Designing a nanobody against a DUF5655 domain

How does a binder grip a surface where charged, polar and oily groups lie side by side? This site, on a DUF5655 domain-containing protein from Spirochaetia, consists of strands and loops bearing arginine, histidines, hydroxyl groups, valines and aromatic rings. Covering it displaces water, so buried polar groups generally need new partners.

Target sequence: MDIQTFFASFPESYKIYLVVNEVIDALGPSVVQITTSQIRYTASHHFAYLWIPGRYQKGRVAPLVLSIPLPYVDATVEWKEVVEVSPKVFMHHKELWTSSDLDHRLVHILRSSYAQ

Starting nanobody: EVQLVESGGGLVQPGGSLRLSCAASGFTFSRYDIAWFRQAPGKEREFVAESDTDGDTTYGASVVGRFTMSRDDSKNTVYLQMNSLRAEDTAVYYCAAEKDRPGYGGTDYWGQGTLVTVSS

Predicted structure:
Amino acid sequence: MDIQTFFASFPESYKIYLVVNEVIDALGPSVVQITTSQIRYTASHHFAYLWIPGRYQKGRVAPLVLSIPLPYVDATVEWKEVVEVSPKVFMHHKELWTSSDLDHRLVHILRSSYAQ
Amino acid sequence: EVQLVESGGGLVQPGGSLRLSCAASGFTFSRYDIAWFRQAPGKEREFVAESDTDGDTTYGASVVGRFTMSRDDSKNTVYLQMNSLRAEDTAVYYCAAEKDRPGYGGTDYWGQGTLVTVSS
Repeated sequence: MDIQTFFASFPESYKIYLVVNEVIDALGPSVVQITTSQIRYTASHHFAYLWIPGRYQKGRVAPLVLSIPLPYVDATVEWKEVVEVSPKVFMHHKELWTSSDLDHRLVHILRSSYAQ
Repeated sequence: EVQLVESGGGLVQPGGSLRLSCAASGFTFSRYDIAWFRQAPGKEREFVAESDTDGDTTYGASVVGRFTMSRDDSKNTVYLQMNSLRAEDTAVYYCAAEKDRPGYGGTDYWGQGTLVTVSS
């Protein structure tokens, strides 16, 4: 699947994605994969994911979610949810209603995951 | 208990070939994206290849054209065929498994690794 197909029915999500992708690209080298369900960013590990809640949920939902795995639970960002997905891996979910939701604290967490 | 076990590592001359295997137990292999990573001494871990559940494979730039990844879900195993090996391919090779689901990514399991040494 390519980026155009992934966002075909979700133009508002695509606009936010462009900003997020630029920020992630600035972290350093990474491989981008587009799966059936999400965009996956990989360096020394899979360090960030983007997905569209509107594919799976009806009603008013965020255009985009940024999910960040960490070996610890972060308390500095106001997360929608933090889930232990496997031993010592905590997935942090942040709703992005606009690109301004990608603030300095969130970027710091992205950098921390990238560096793991 | 869930395990990933890599095998097939060894010593090989430059220009040679080697096939690595990663066998999984304790989970439904066909529902997982399976990746190969490698780490050379003193270097950061590097992405090598990943096979998703749809059968698409992504390769790292340093190995594209030389390495081929395949999977056999009936044997709960993935393979990495490494051709035209170079000294810089010397590393411990790890397989990793991750379930593809929206918002619940992150590597679920890592293997212990298998050593590949490319030396004249």

All structures here are computed, and changes in binding reflect how a prediction model rates each interface, with nothing measured. Numbering is sequential along each chain rather than by an antibody scheme. Each candidate makes one replacement in the template, the best nanobody so far.

Problem: What does replacing D with L at position 56, in CDR2, do?

Solution: The prediction is essentially unchanged, and the template stays. D56 only grazes the target's M1, and leucine finds no lasting partner, so this position appears to contribute little.

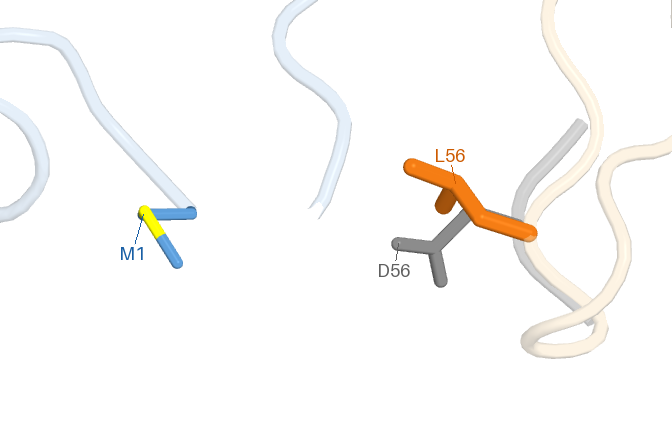
D to L at position 56 near target M1, with the old side chain gray, the new one orange and target residues blue. Throughout, dashed lines are the polar contacts of just the one model drawn; the discussion ignores those that don't recur across predictions.

Problem: How does E to M at position 50, also in CDR2, fare?

Solution: It is a predicted loss. E50 forms a salt bridge with the target's R40 and hydrogen bonds to its Q33 and H46. Methionine touches all three but keeps none of those bonds, and a new contact between binder Y104 and target V85 does not compensate. Filling this polar space is apparently not enough.

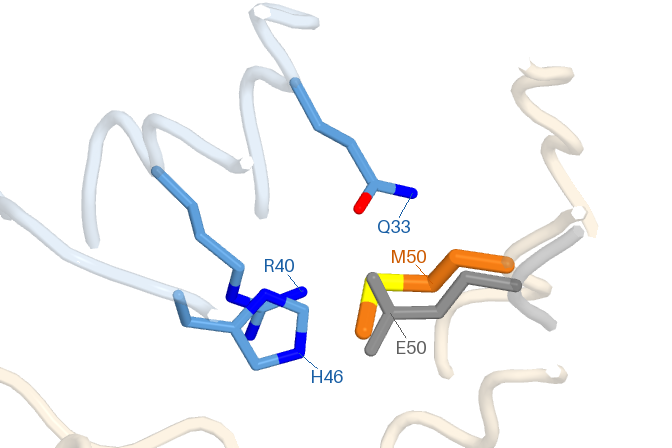
E to M at position 50, with target Q33, R40 and H46.

Problem: What follows from P to L at position 102, in CDR3?

Solution: The candidate comes out level and is not kept. Leucine retains proline's contacts with target S37 and Y56 but loses W51. Binder D100 and R101 give up hydrogen bonds to target T35, S37 and Q38, while R101 reaches the backbone of target V85 and Y104 meets target H93. These exchanges may roughly cancel.

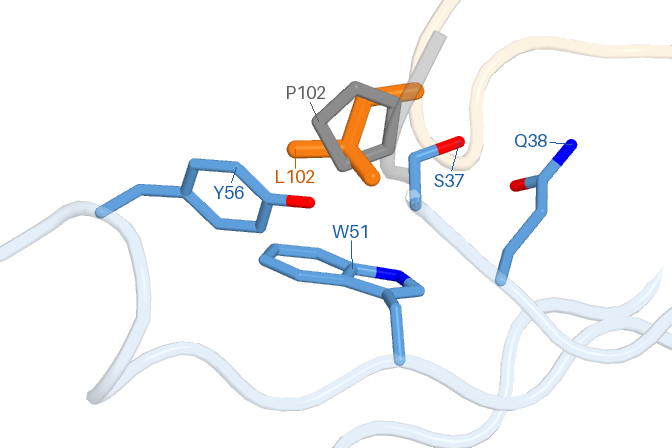
P to L at position 102, with target S37, Q38, W51 and Y56.

Problem: What happens with Y to G at position 104, in CDR3?

Solution: This is predicted to stabilize the complex and becomes the template. The tyrosine only brushes target V85 and M91, whereas glycine hydrogen bonds to Q38 through its backbone. Binder D100, G103 and G106 lose hydrogen bonds to target T35, H93 and Y49, respectively, so the contacts alone do not explain the gain. Glycine may let the loop settle more comfortably.

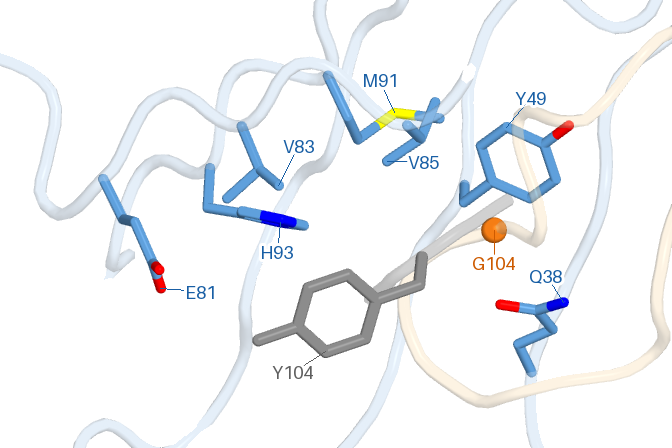
Y to G at position 104, with target residues including Q38, V85 and M91.

Problem: How does T to L at position 107, in CDR3, compare?

Solution: The calculation has no clear preference, so threonine stays. T107 hydrogen bonds to the backbone of target V85 and lies against S86, while leucine rests on H45 and H46 instead. A polar attachment seems to be traded for packing of similar worth.

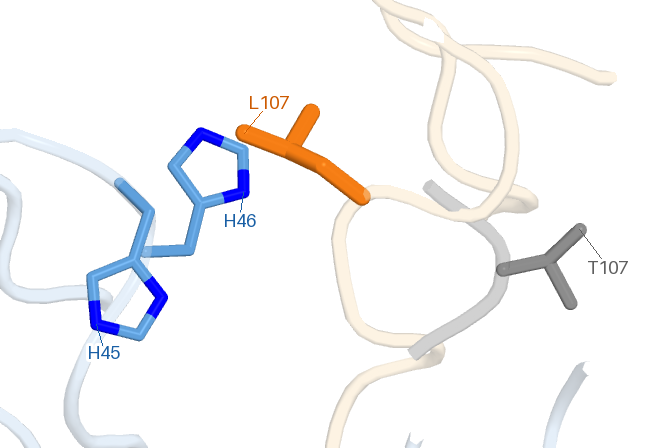
T to L at position 107, with target H45 and H46 and the old binder laid onto the new pose.

Problem: What is the effect of E to K at position 50?

Solution: It is strongly disfavored by the calculation. No reliable binding arrangement emerges, so lysine's contacts cannot be described. A plausible cause is that it puts a positive charge beside the target's positive R40, where glutamate supplied a negative one.

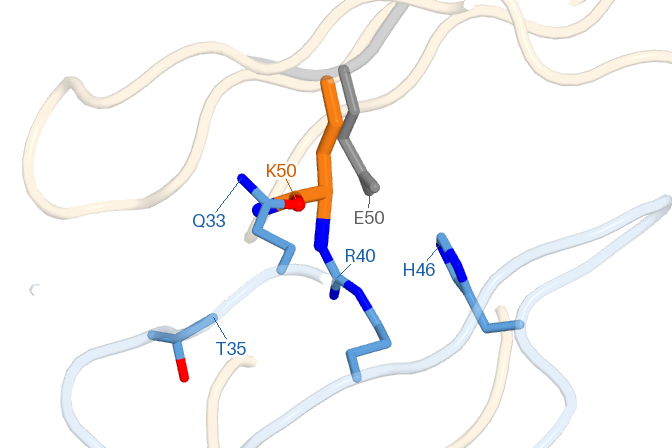
E to K at position 50, with target Q33, T35, R40 and H46.

Problem: What comes of D to E at position 54, in CDR2?

Solution: The candidate ties with the template and is set aside. Aspartate has little contact with target T36 in this model, and the longer glutamate forms a hydrogen bond to it. That bond brings no evident benefit, perhaps because water serves equally well.

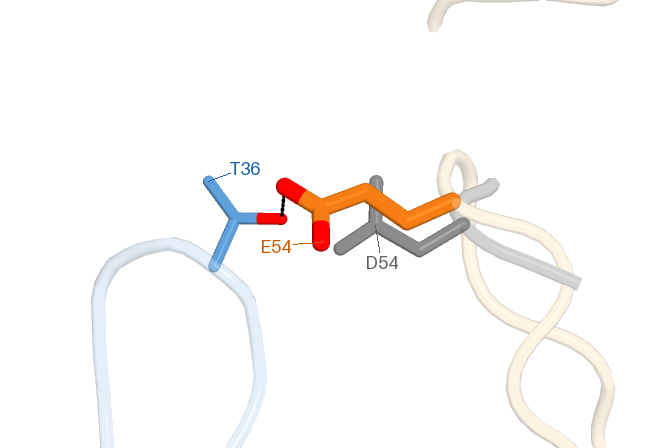
D to E at position 54, with target T36.

Problem: Where does T to L at position 58, in CDR2, leave the design?

Solution: It comes out behind in the prediction. Threonine sits against target Q33, whereas leucine leans on V31. Q33 also loses its hydrogen bond with binder E50 and takes one from D52. Although leucine suits valine chemically, the replacement may unsettle the polar network next door.

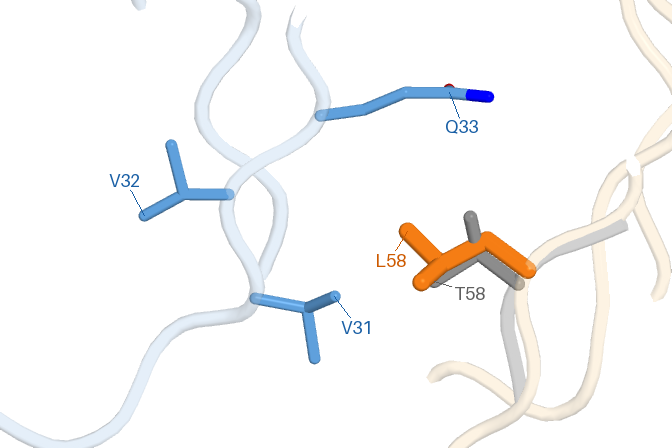
T to L at position 58, with target V31, V32 and Q33.

Problem: What does E to W at position 98, in CDR3, bring?

Solution: The result is a large predicted loss. Glutamate hydrogen bonds to target H46 and Y49. Tryptophan lies against R40 and H46 without either bond, and binder E50 loses its bond to target Q33. New contacts from binder D100 to target T35 and Q38 fail to compensate. The bulky ring probably disrupts a spot suited to a carboxylate.

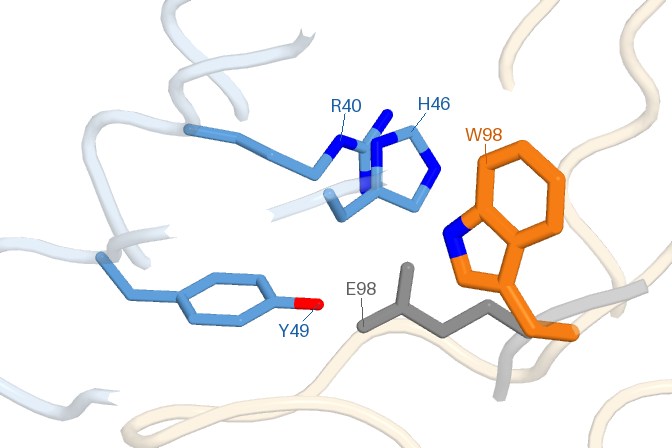
E to W at position 98, with target R40, H46 and Y49.

Problem: How is D to V at position 108, in CDR3, rated?

Solution: It is superior by the score and is carried forward alongside G104. Aspartate skims target H46 and S86, valine skims only S86, and binder E98 loses its hydrogen bond to H46. The contacts offer no clear explanation, though removing a charge with no firm partner may help.

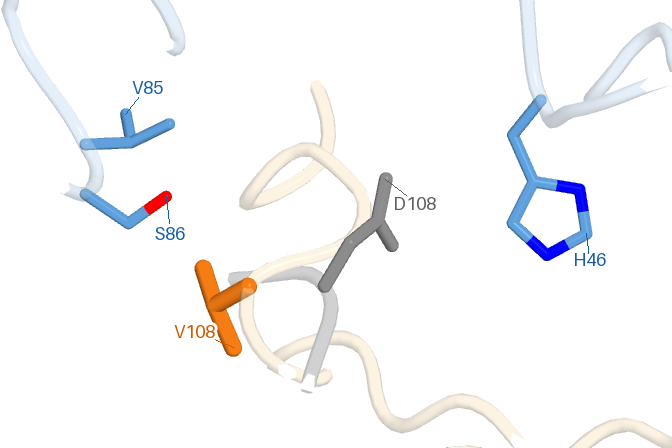
D to V at position 108, with target H46, V85 and S86.

Problem: What results from D to W at position 33, in CDR1?

Solution: This is predicted to destabilize the complex greatly. Aspartate makes a salt bridge with target R40, which tryptophan cannot do despite spreading across Q33, T35 and R40. Binder D54 also loses hydrogen bonding to target T36, while E98 regains its bond to H46. Broader coverage seems a poor substitute for charge pairing.

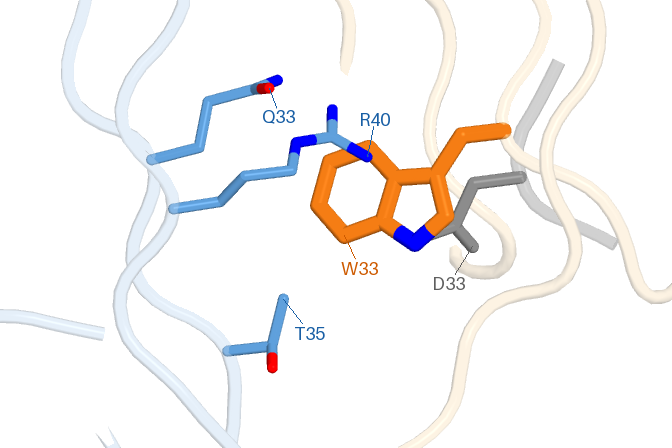
D to W at position 33, with target Q33, T35 and R40.

Problem: How does the design respond to G to V at position 103, in CDR3?

Solution: It falls far behind in the prediction. Valine reaches target W51 and Y56, but the backbone hydrogen bonds from binder positions 101 and 103 to target Q38 disappear. Binder P102 also leaves target S37 and W51, although E98 recovers its bond to H46. The branched side chain probably forces the loop out of a shape that glycine permits.

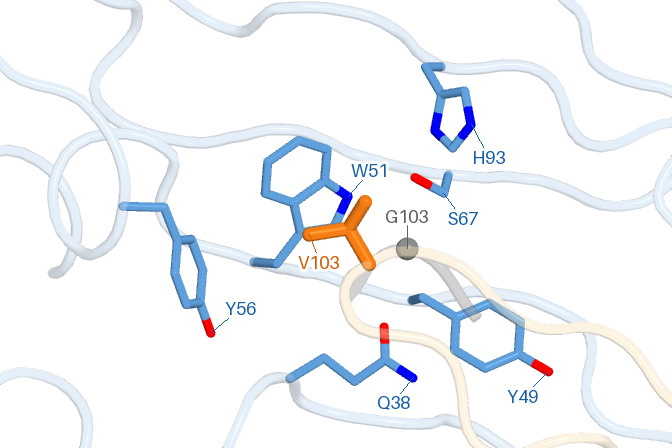
G to V at position 103, with target residues including Q38, W51 and Y56.

Problem: What does E to F at position 50 do?

Solution: The candidate is far inferior by the score. Phenylalanine touches target Q33 but forfeits the salt bridge and both hydrogen bonds. Binder D54 and T58 also lose their holds on target T36 and Q33, suggesting that the rigid ring displaces its neighbors as well as removing the charge.

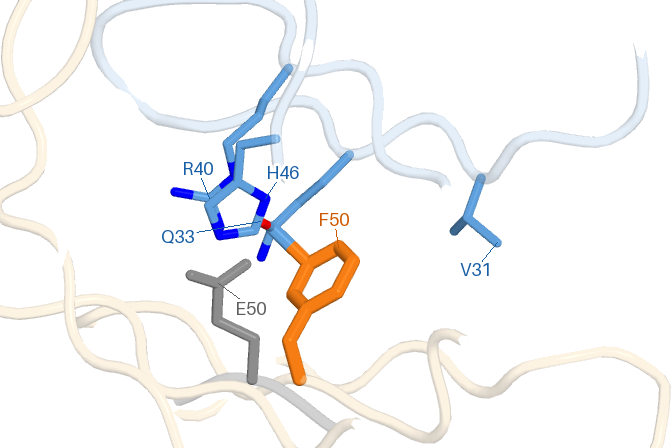
E to F at position 50, with target V31, Q33, R40 and H46.

Problem: And what about E to S at position 50?

Solution: Serine is disfavored by the calculation. It keeps a hydrogen bond to target Q33 but loses the links to R40 and H46, while binder F37 gains contact with H46. All four replacements here remove the negative charge and lose ground. The steeper predicted losses with lysine and phenylalanine may reflect added repulsion and crowding.

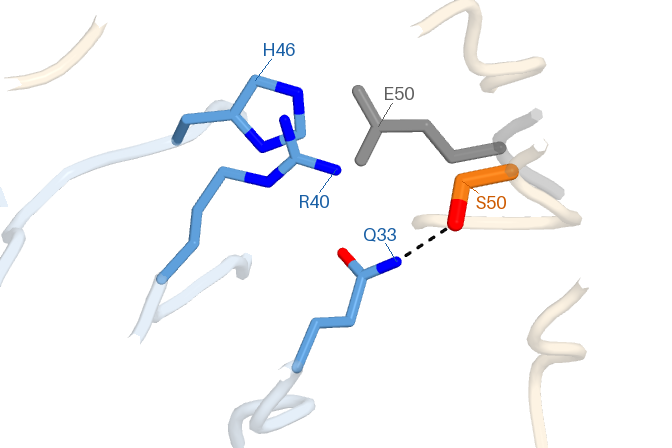
E to S at position 50, with target Q33, R40 and H46.

Problem: How does T to L at position 107 fare with V108 present?

Solution: It is a predicted gain and joins the template. Leucine again rests on target H45 and H46, and binder E98 regains its hydrogen bond to H46. In this background threonine only grazes target S86 and lacks its earlier bond to V85, so there is probably less to give up. A replacement's value can depend on its neighbors.

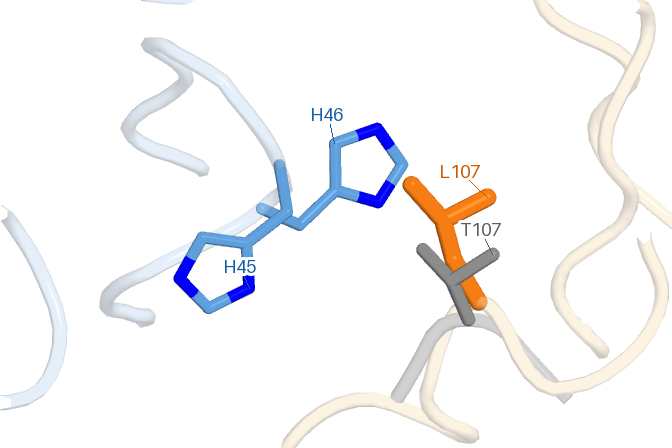
T to L at position 107, with target H45 and H46.

Problem: What does D to E at position 54 do in the present template?

Solution: The prediction again holds steady, and aspartate stays. Here D54 hydrogen bonds to both the backbone and side chain of target T36, while glutamate keeps only the side-chain bond. Either acid appears to serve.

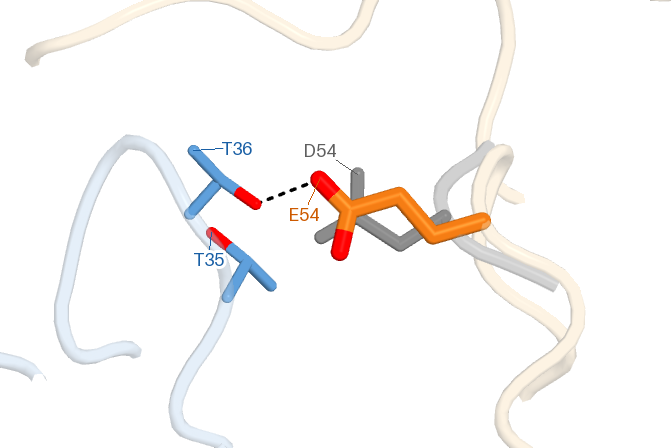
D to E at position 54, with target T35 and T36.

The best design carries Y to G at position 104, T to L at position 107 and D to V at position 108. It comes out far ahead of the starting nanobody in the prediction, with a confidently modelled interface.

Final nanobody: EVQLVESGGGLVQPGGSLRLSCAASGFTFSRYDIAWFRQAPGKEREFVAESDTDGDTTYGASVVGRFTMSRDDSKNTVYLQMNSLRAEDTAVYYCAAEKDRPGGGGLVYWGQGTLVTVSS

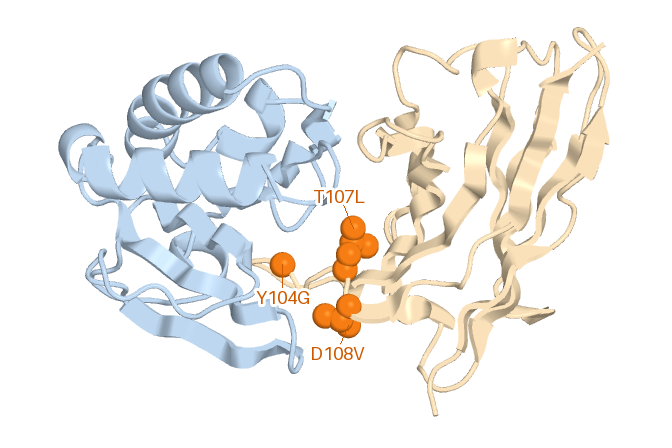
The final complex, with the target pale blue, the binder pale orange and side chains that differ from the start as orange spheres.

The predictions favor an acidic center on the binder, with D33, E50 and E98 all pairing with target R40. E50 also hydrogen bonds to target Q33 and H46, and E98 to H46 and Y49. Beside them, the small T58 is preferred to leucine. In CDR3, glycines are favored at 103 and 104, where the backbone bonds to target Q38.

Nonpolar side chains suit the flanks. In the final model, binder L107 covers target H45 and H46, and V108 lies against V85, S86 and V89. The untested framework residues F37, R45 and F47 add contacts around target V31, T42, S44 and H45. Binder positions 54, 56 and 102 tolerate the replacements tried. The calculation argues most strongly against putting aromatic rings in place of the central acids, a positive charge at position 50, or a branched side chain at position 103.